Client: The target is a surface antigen domain-containing protein from Roseobacteraceae: MRAKILLSAALLALPLMGSGEAQARSLGKILYDSGLSQSDLSAMEKAGSQLVEPLGQTGDARRWSNPASRSKGAVTLGRIDGNCAELVHRVSTVKRPEPATFRTWRCRTADGGWRVSPGPE

The starting nanobody, numbered sequentially, is: QVQLQESGGGLVQAGDSLRLSCAASGRSFELYAMGWFRQAPGKEREFVAGINFTGDSTHYADFVKGRFTISRDNVKNTVYLQMNSLKPEDTAVYYCAARSTLLLIKNADEVDYWGQGTQVTVSS

The predicted pose of the binder on its target:
Amino acid sequence: MRAKILLSAALLALPLMGSGEAQARSLGKILYDSGLSQSDLSAMEKAGSQLVEPLGQTGDARRWSNPASRSKGAVTLGRIDGNCAELVHRVSTVKRPEPATFRTWRCRTADGGWRVSPGPE
Amino acid sequence: QVQLQESGGGLVQAGDSLRLSCAASGRSFELYAMGWFRQAPGKEREFVAGINFTGDSTHYADFVKGRFTISRDNVKNTVYLQMNSLKPEDTAVYYCAARSTLLLIKNADEVDYWGQGTQVTVSS
């Protein structure tokens, strides 16, 4: 019989992002800080749609670029969880040439489309 | 799904102000782009104003720029249209609109969910 002492009663306080409200504020700050324009976001959203309409496989990727802004990025299909798919974005802009990475979710809606979502559940 | 309910319409005089509200119910309001459209009798529904999911970006139709202001409160799940200096040609049913997207809504075929509308009547 071994005594495992330890214990750590270490409380792992998982930082709970609250509901979708907290996620949206964090994503909004990331997007604001990145310098992405509306036309950049359109190119990015089109690239994301190519990964989920129809739904691909984890690891599939699409690149996008916008000559008008000189922004560019890649989107990679990440976790697939029920009717939801995670998209992992890597973007660079003239304002922020070091790539920024962030995640969005797309979930199937009742009409069969895939829309931005806070994720599964 | 999101359900949208407008309020705040009514009869006012030219030059008056009015504030419309749109209460949203359902999950994830804070991930929706929102907009206002209007439709006068015998006319097509037309874009008035749009706001992105955080509220940091807005867009207005040329005919209303300067008089109307769109805003949102993501804690109360509500979008507003402040309408100042109203004119008789602003008379219409005003509709709240929503789409789950990072982009602004700028035309009706981009809209996923509509409210039932609220009447605004501006008399001279």

Consultant: All structures and binding outcomes here come from computation, not measurement.

Client: The first mutant changes F to L at position 53 and T to P at position 101. F53 packs against target A24, L27, G28 and L31, and T101 hydrogen-bonds to target E45. What happens?

Consultant: It is expected to be a much weaker binder, with no reliable pose. Proline lacks threonine's hydroxyl and constrains the backbone, but either change could be responsible.

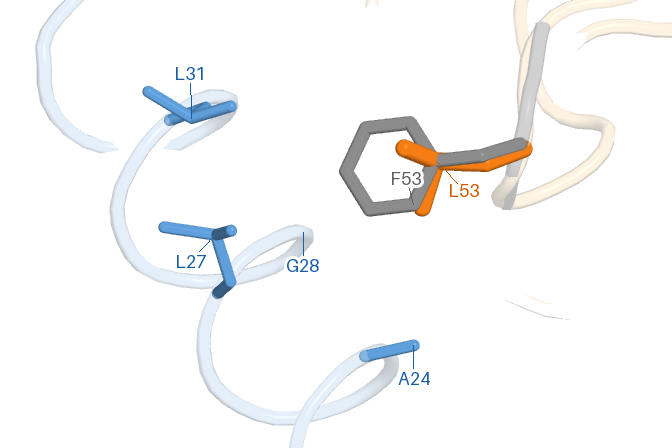
F to L at position 53, overlaid on the parent pose near target A24, L27, G28 and L31, with old side chains gray, new ones orange and target residues blue. Only one of the repeated predictions is pictured each time, with dashes for its possible hydrogen bonds; some don't hold up in repeat predictions, and the text doesn't count them.

Client: What about R to Y at position 27, which lies against target E121?

Consultant: That is predicted to weaken binding, and the placement becomes uncertain. Positive charge may suit the target's acidic end.

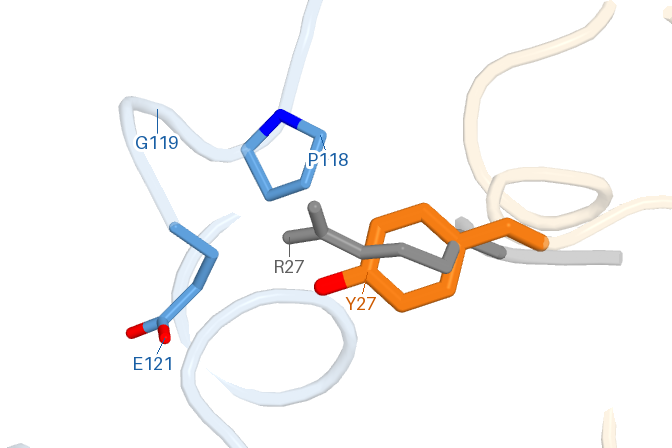
R to Y at position 27, near target P118, G119 and E121.

Client: And L to F at position 104, which touches target Q38?

Consultant: Predicted binding weakens sharply, leaving no trustworthy pose. The ring may be too bulky there.

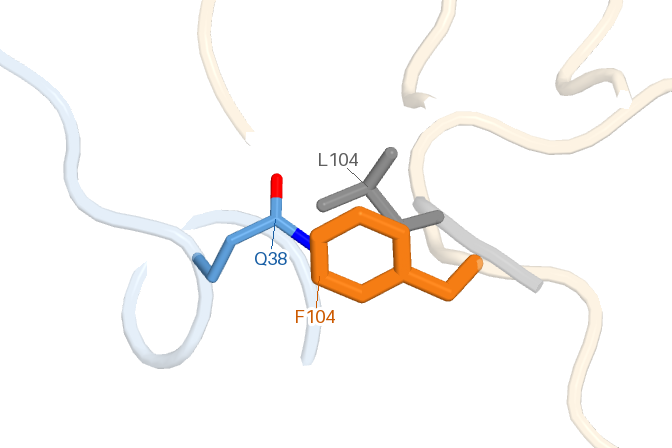
L to F at position 104, beside target Q38.

Client: D56 in CDR2 has no steady target contact. What does D to Y at position 56 do?

Consultant: It is predicted to strengthen binding, so this becomes the parent sequence. Y56 packs on target G28, K29 and Y32, and binder T54 reaches G28, though binder L102 leaves target L31. The ring probably covers helix surface exposed by glycine's lack of a side chain.

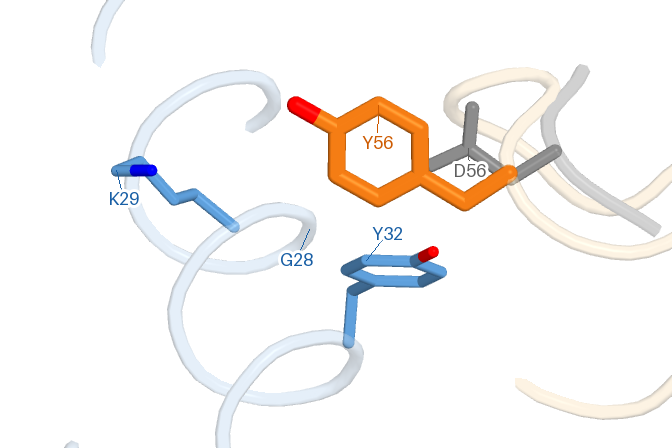
D to Y at position 56, with target G28, K29 and Y32.

Client: Next are S to G at position 28, which touches target P118, and F to R at position 53, on the helix around target L27 and L31.

Consultant: Expect a far weaker binder, with no dependable pose. Charge among those leucines is plausibly costly, though glycine may also loosen CDR1.

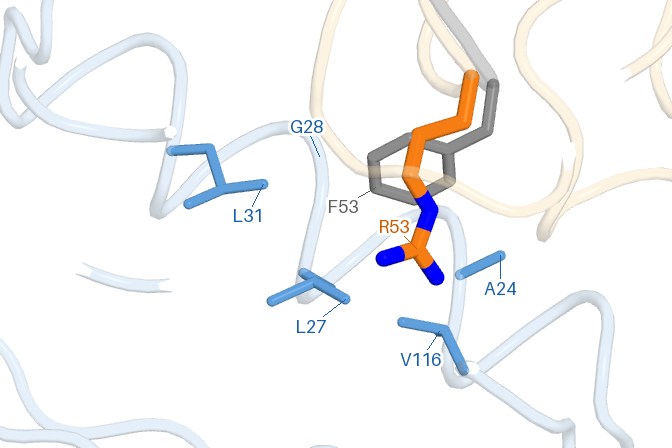
F to R at position 53, near target A24, L27, G28, L31 and V116.

Client: How about L to T at position 102 and L to A at position 104? L102 packs on target E45 and V116, its backbone hydrogen-bonding to E45; L104 touches target Q38.

Consultant: The pair is predicted to weaken binding greatly, and no clear pose emerges. Both remove hydrophobic bulk that CDR3 probably needs.

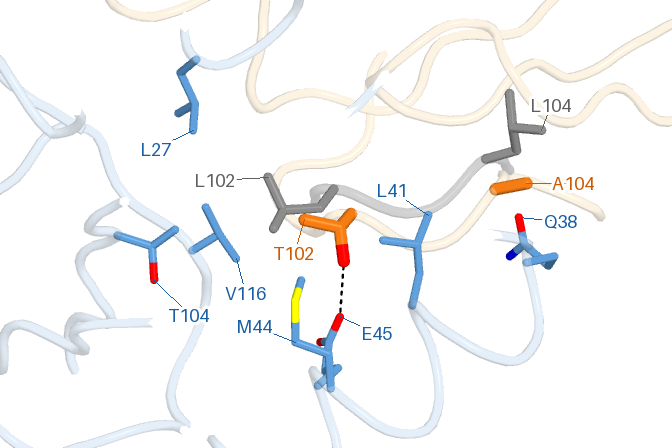
L to T at position 102 and L to A at position 104, with target L27, Q38, L41, M44, E45, T104 and V116.

Client: Take E to I at position 30, Y to N at position 56 and R to G at position 99. E30 touches target G20, E21 and A24, hydrogen-bonding to E21's backbone. Y56 covers target G28, K29 and Y32, and R99 sits near the similarly charged target R115.

Consultant: This mutant is expected to be a much weaker binder, without a convincing pose. Losing the tyrosine is one likely cause, but it isn't isolated.

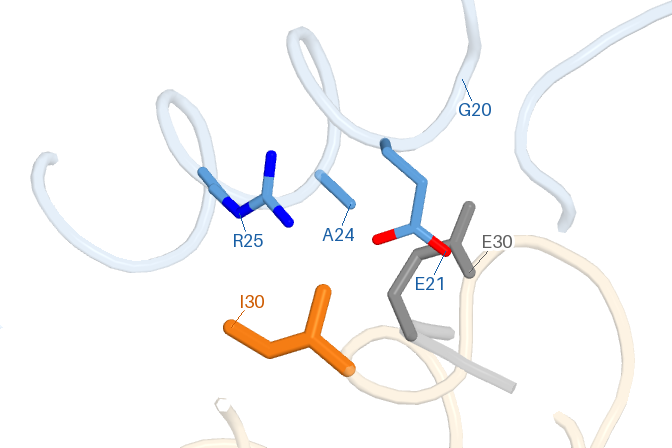
E to I at position 30, near target G20, E21, A24 and R25.

Client: What of T to M at position 54, on target G28, with L to F at position 102, against target E45 and V116?

Consultant: Together they are predicted to strengthen binding, and both enter the parent sequence. M54 touches target R25. F102 keeps the backbone bond to E45 and packs against target L27, L31, M44, T104 and V116, while binder L103 gains target Q38. The ring seems to fill a hydrophobic pocket between helices and strands, although methionine may share the credit.

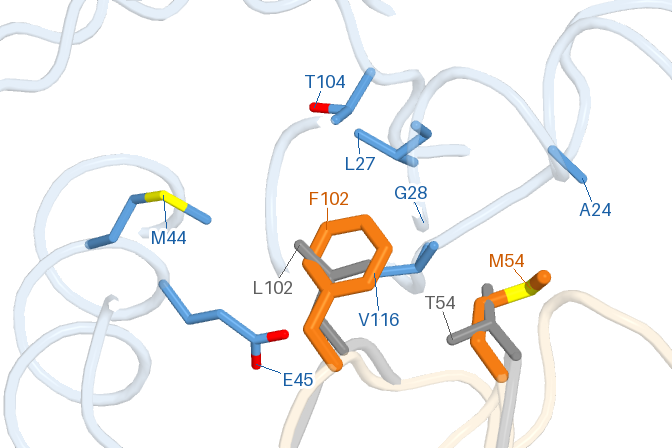
L to F at position 102 and T to M at position 54, with target A24, L27, G28, M44, E45, T104 and V116.

Client: Now M to F at position 54, Y to G at position 56 and F to P at position 102? The old residues touch target R25, target Y32 and that pocket, respectively.

Consultant: Binding is predicted to weaken severely, with no credible pose. Aromatic packing at 56 and 102 disappears, and proline has no backbone NH to donate, so several causes are plausible.

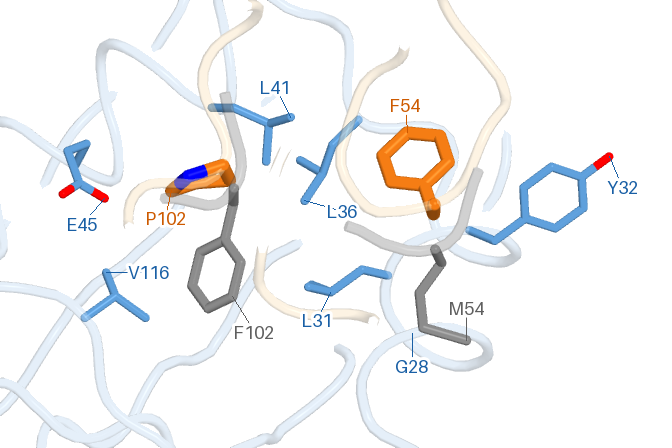
F to P at position 102 and M to F at position 54, with target G28, L31, Y32, L36, L41, E45 and V116.

Client: Consider E to G at position 30, N to Y at position 52 and F to L at position 53. E30 touches target A24, N52 has no steady partner, and F53 meets target L27, G28 and L31.

Consultant: This is expected to be a stronger binder and becomes the parent sequence. G30 makes no lasting contact, Y52 grazes target Q38, and L53 packs on target L31 and Y32. Binder M54 gains target L27 and Y56 regains G28 and K29, so CDR2 may sit better on the helix. Binder S28 leaves target P118, and R99 no longer crowds target R115. No single change can be credited, but leucine's acceptance here casts suspicion on the first mutant's proline.

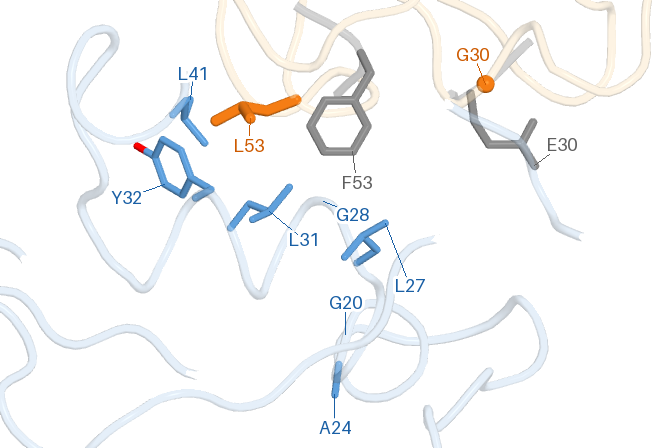
F to L at position 53 and E to G at position 30, with target G20, A24, L27, G28, L31, Y32 and L41.

Client: And L to V at position 53, now against target L31 and Y32?

Consultant: That alone is predicted to weaken binding greatly. V53 only brushes target G28, and binder M54 trades target L27 for R25. Valine seems too short, and new contacts elsewhere don't compensate.

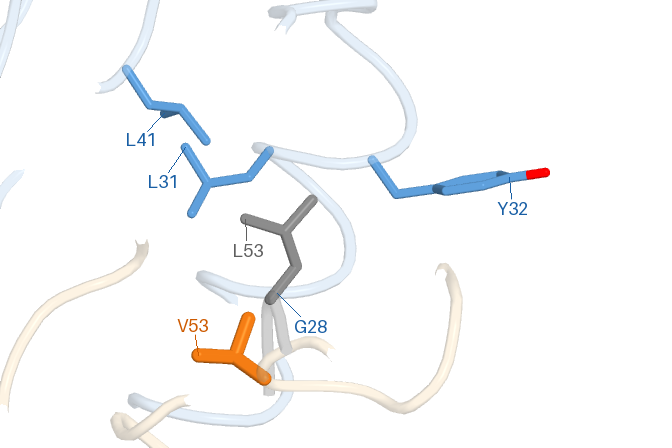
L to V at position 53, with target G28, L31, Y32 and L41.

Client: Suppose we combine L to Y at position 53, Y to S at position 56 and S to F at position 100. L53 and Y56 rest on the helix carrying target Y32, and S100 touches target R115.

Consultant: A much weaker binder is expected. The pose shifts: Y53 meets target L31 and L41, S56 keeps only Y32, and F100 lies along V116 to P118. Binder R27 loses target P118 and G119, and R99 approaches target R115 again. The new rings may displace the loops.

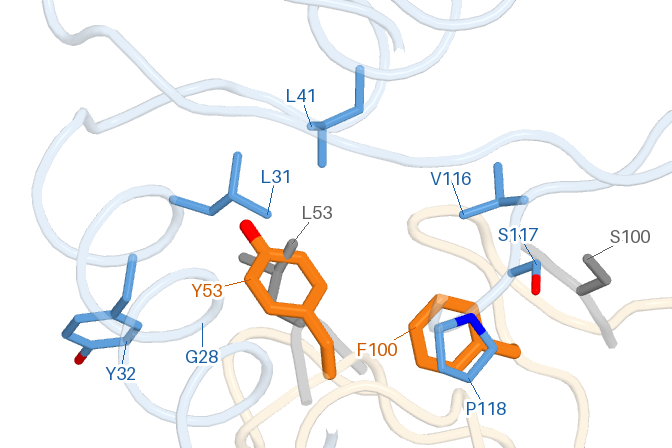
L to Y at position 53 and S to F at position 100, with target G28, L31, Y32, L41, V116, S117 and P118.

Client: What about T to K at position 101 and D to E at position 112? T101 hydrogen-bonds to target E45, and D112 forms a salt bridge with target R115.

Consultant: They are predicted to weaken binding considerably. E112 keeps the bridge, but K101 hardly reaches E45, and binder M54 loses target L27. The short hydrogen bond may matter more than opposite charge, though the changes aren't separated.

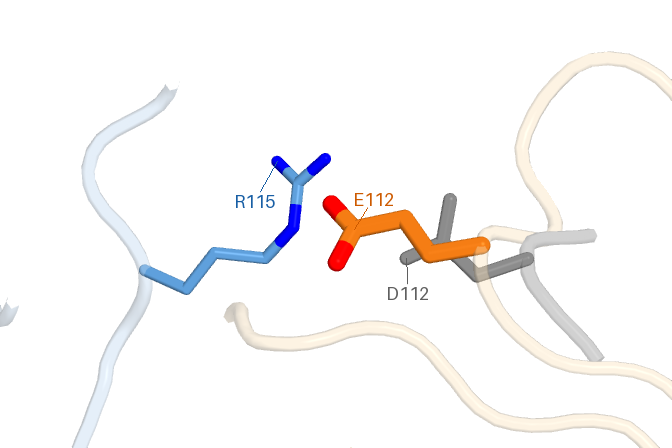
D to E at position 112, beside target R115.

Client: And Y to W at position 56, over target G28, K29 and Y32?

Consultant: Predicted binding is far weaker. W56 retains only G28, while binder L53 loses target L31 and M54 loses target L27 and G28. The larger ring apparently unsettles its CDR2 neighbours.

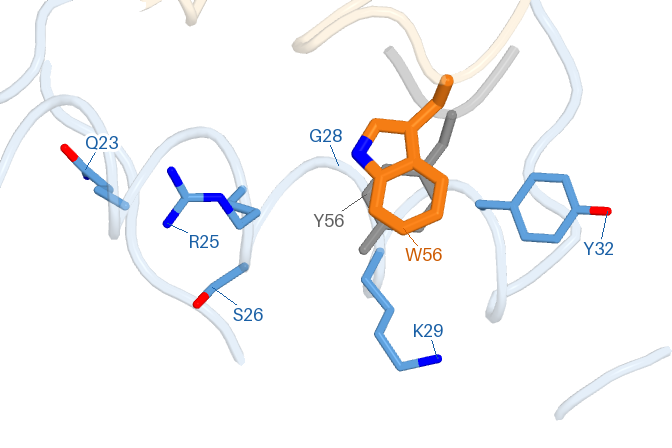
Y to W at position 56, with target Q23, R25, S26, G28, K29 and Y32.

Client: R27 now packs on target P118 and hydrogen-bonds to G119's backbone. What does R to W at position 27 do?

Consultant: It is expected to make a much weaker binder. W27 packs on target S117 and P118 without that bond, and binder M54 loses target L27. As with tyrosine, a ring seems a poor substitute for arginine's flexible, charged donor.

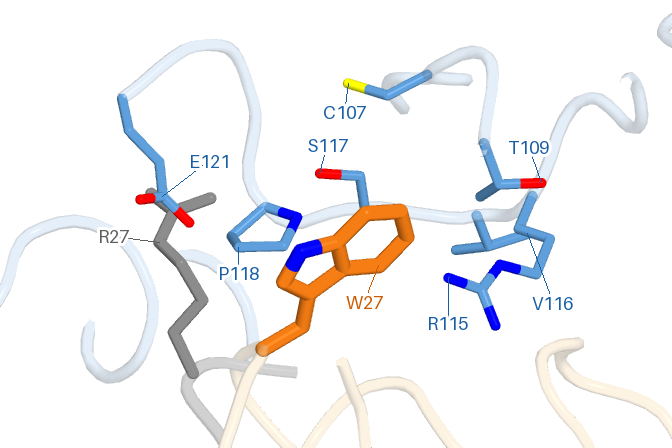
R to W at position 27, with target C107, T109, R115, V116, S117, P118 and E121.

Client: How about Y to N at position 52, M to T at position 54 and Y to N at position 56? Y52 grazes target Q38, M54 touches target L27 and G28, and Y56 covers G28, K29 and Y32.

Consultant: These are predicted to weaken binding substantially. In a shifted pose, N52 hydrogen-bonds to target Q38, N56 bonds to target L36's backbone, and T54 touches target L31. Binder F102 loses target L31, L103 loses L41 and S100 loses R115. The new polar contacts apparently cannot replace that packing.

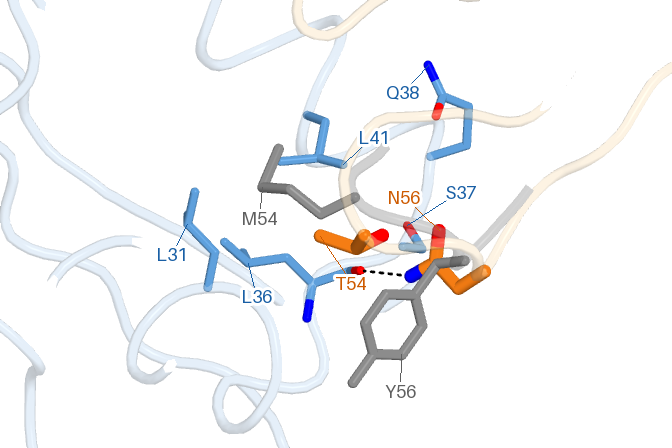
Y to N at position 56 and M to T at position 54, with the parent overlaid on the new pose near target L31, L36, S37, Q38 and L41.

Client: Which design is best overall, then?

Consultant: The parent sequence carrying G30, Y52, L53, M54, Y56 and F102. It has a confident modelled interface and is expected to be a far stronger binder than the start: QVQLQESGGGLVQAGDSLRLSCAASGRSFGLYAMGWFRQAPGKEREFVAGIYLMGYSTHYADFVKGRFTISRDNVKNTVYLQMNSLKPEDTAVYYCAARSTFLLIKNADEVDYWGQGTQVTVSS

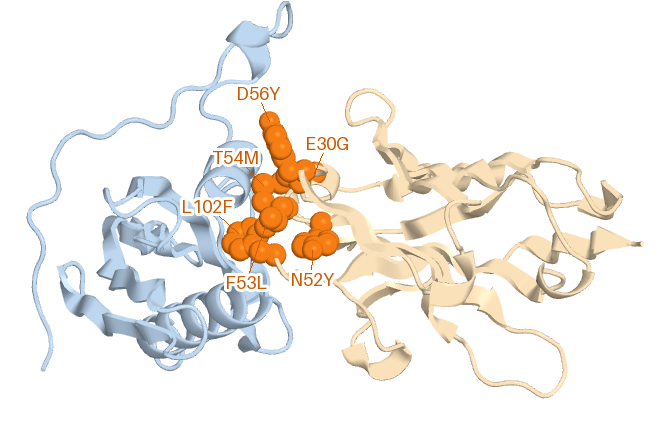
The final complex, with the target pale blue, the binder pale orange and changed side chains as orange spheres.

Client: What does this target want from a binder?

Consultant: The predictions favor well-fitted hydrophobic side chains. In CDR2, L53, M54 and Y56 cover the target helix from L27 to Y32. In CDR3, F102 sits among target L31, M44, T104 and V116, while L103 and L104 meet the helix starting at Q38. Binder L31 packs along target V116 to P118.

They also favor keeping the polar links: binder R27 to target G119's backbone, T101 to target E45, and D112 to target R115.

They disfavor rings at 27, valine at 53, tryptophan at 56 and phenylalanine at 104. Less certainly, since these came in combinations, they argue against proline at 101 or 102, charge at 53 or 101, and small residues at 56, 102 or 104.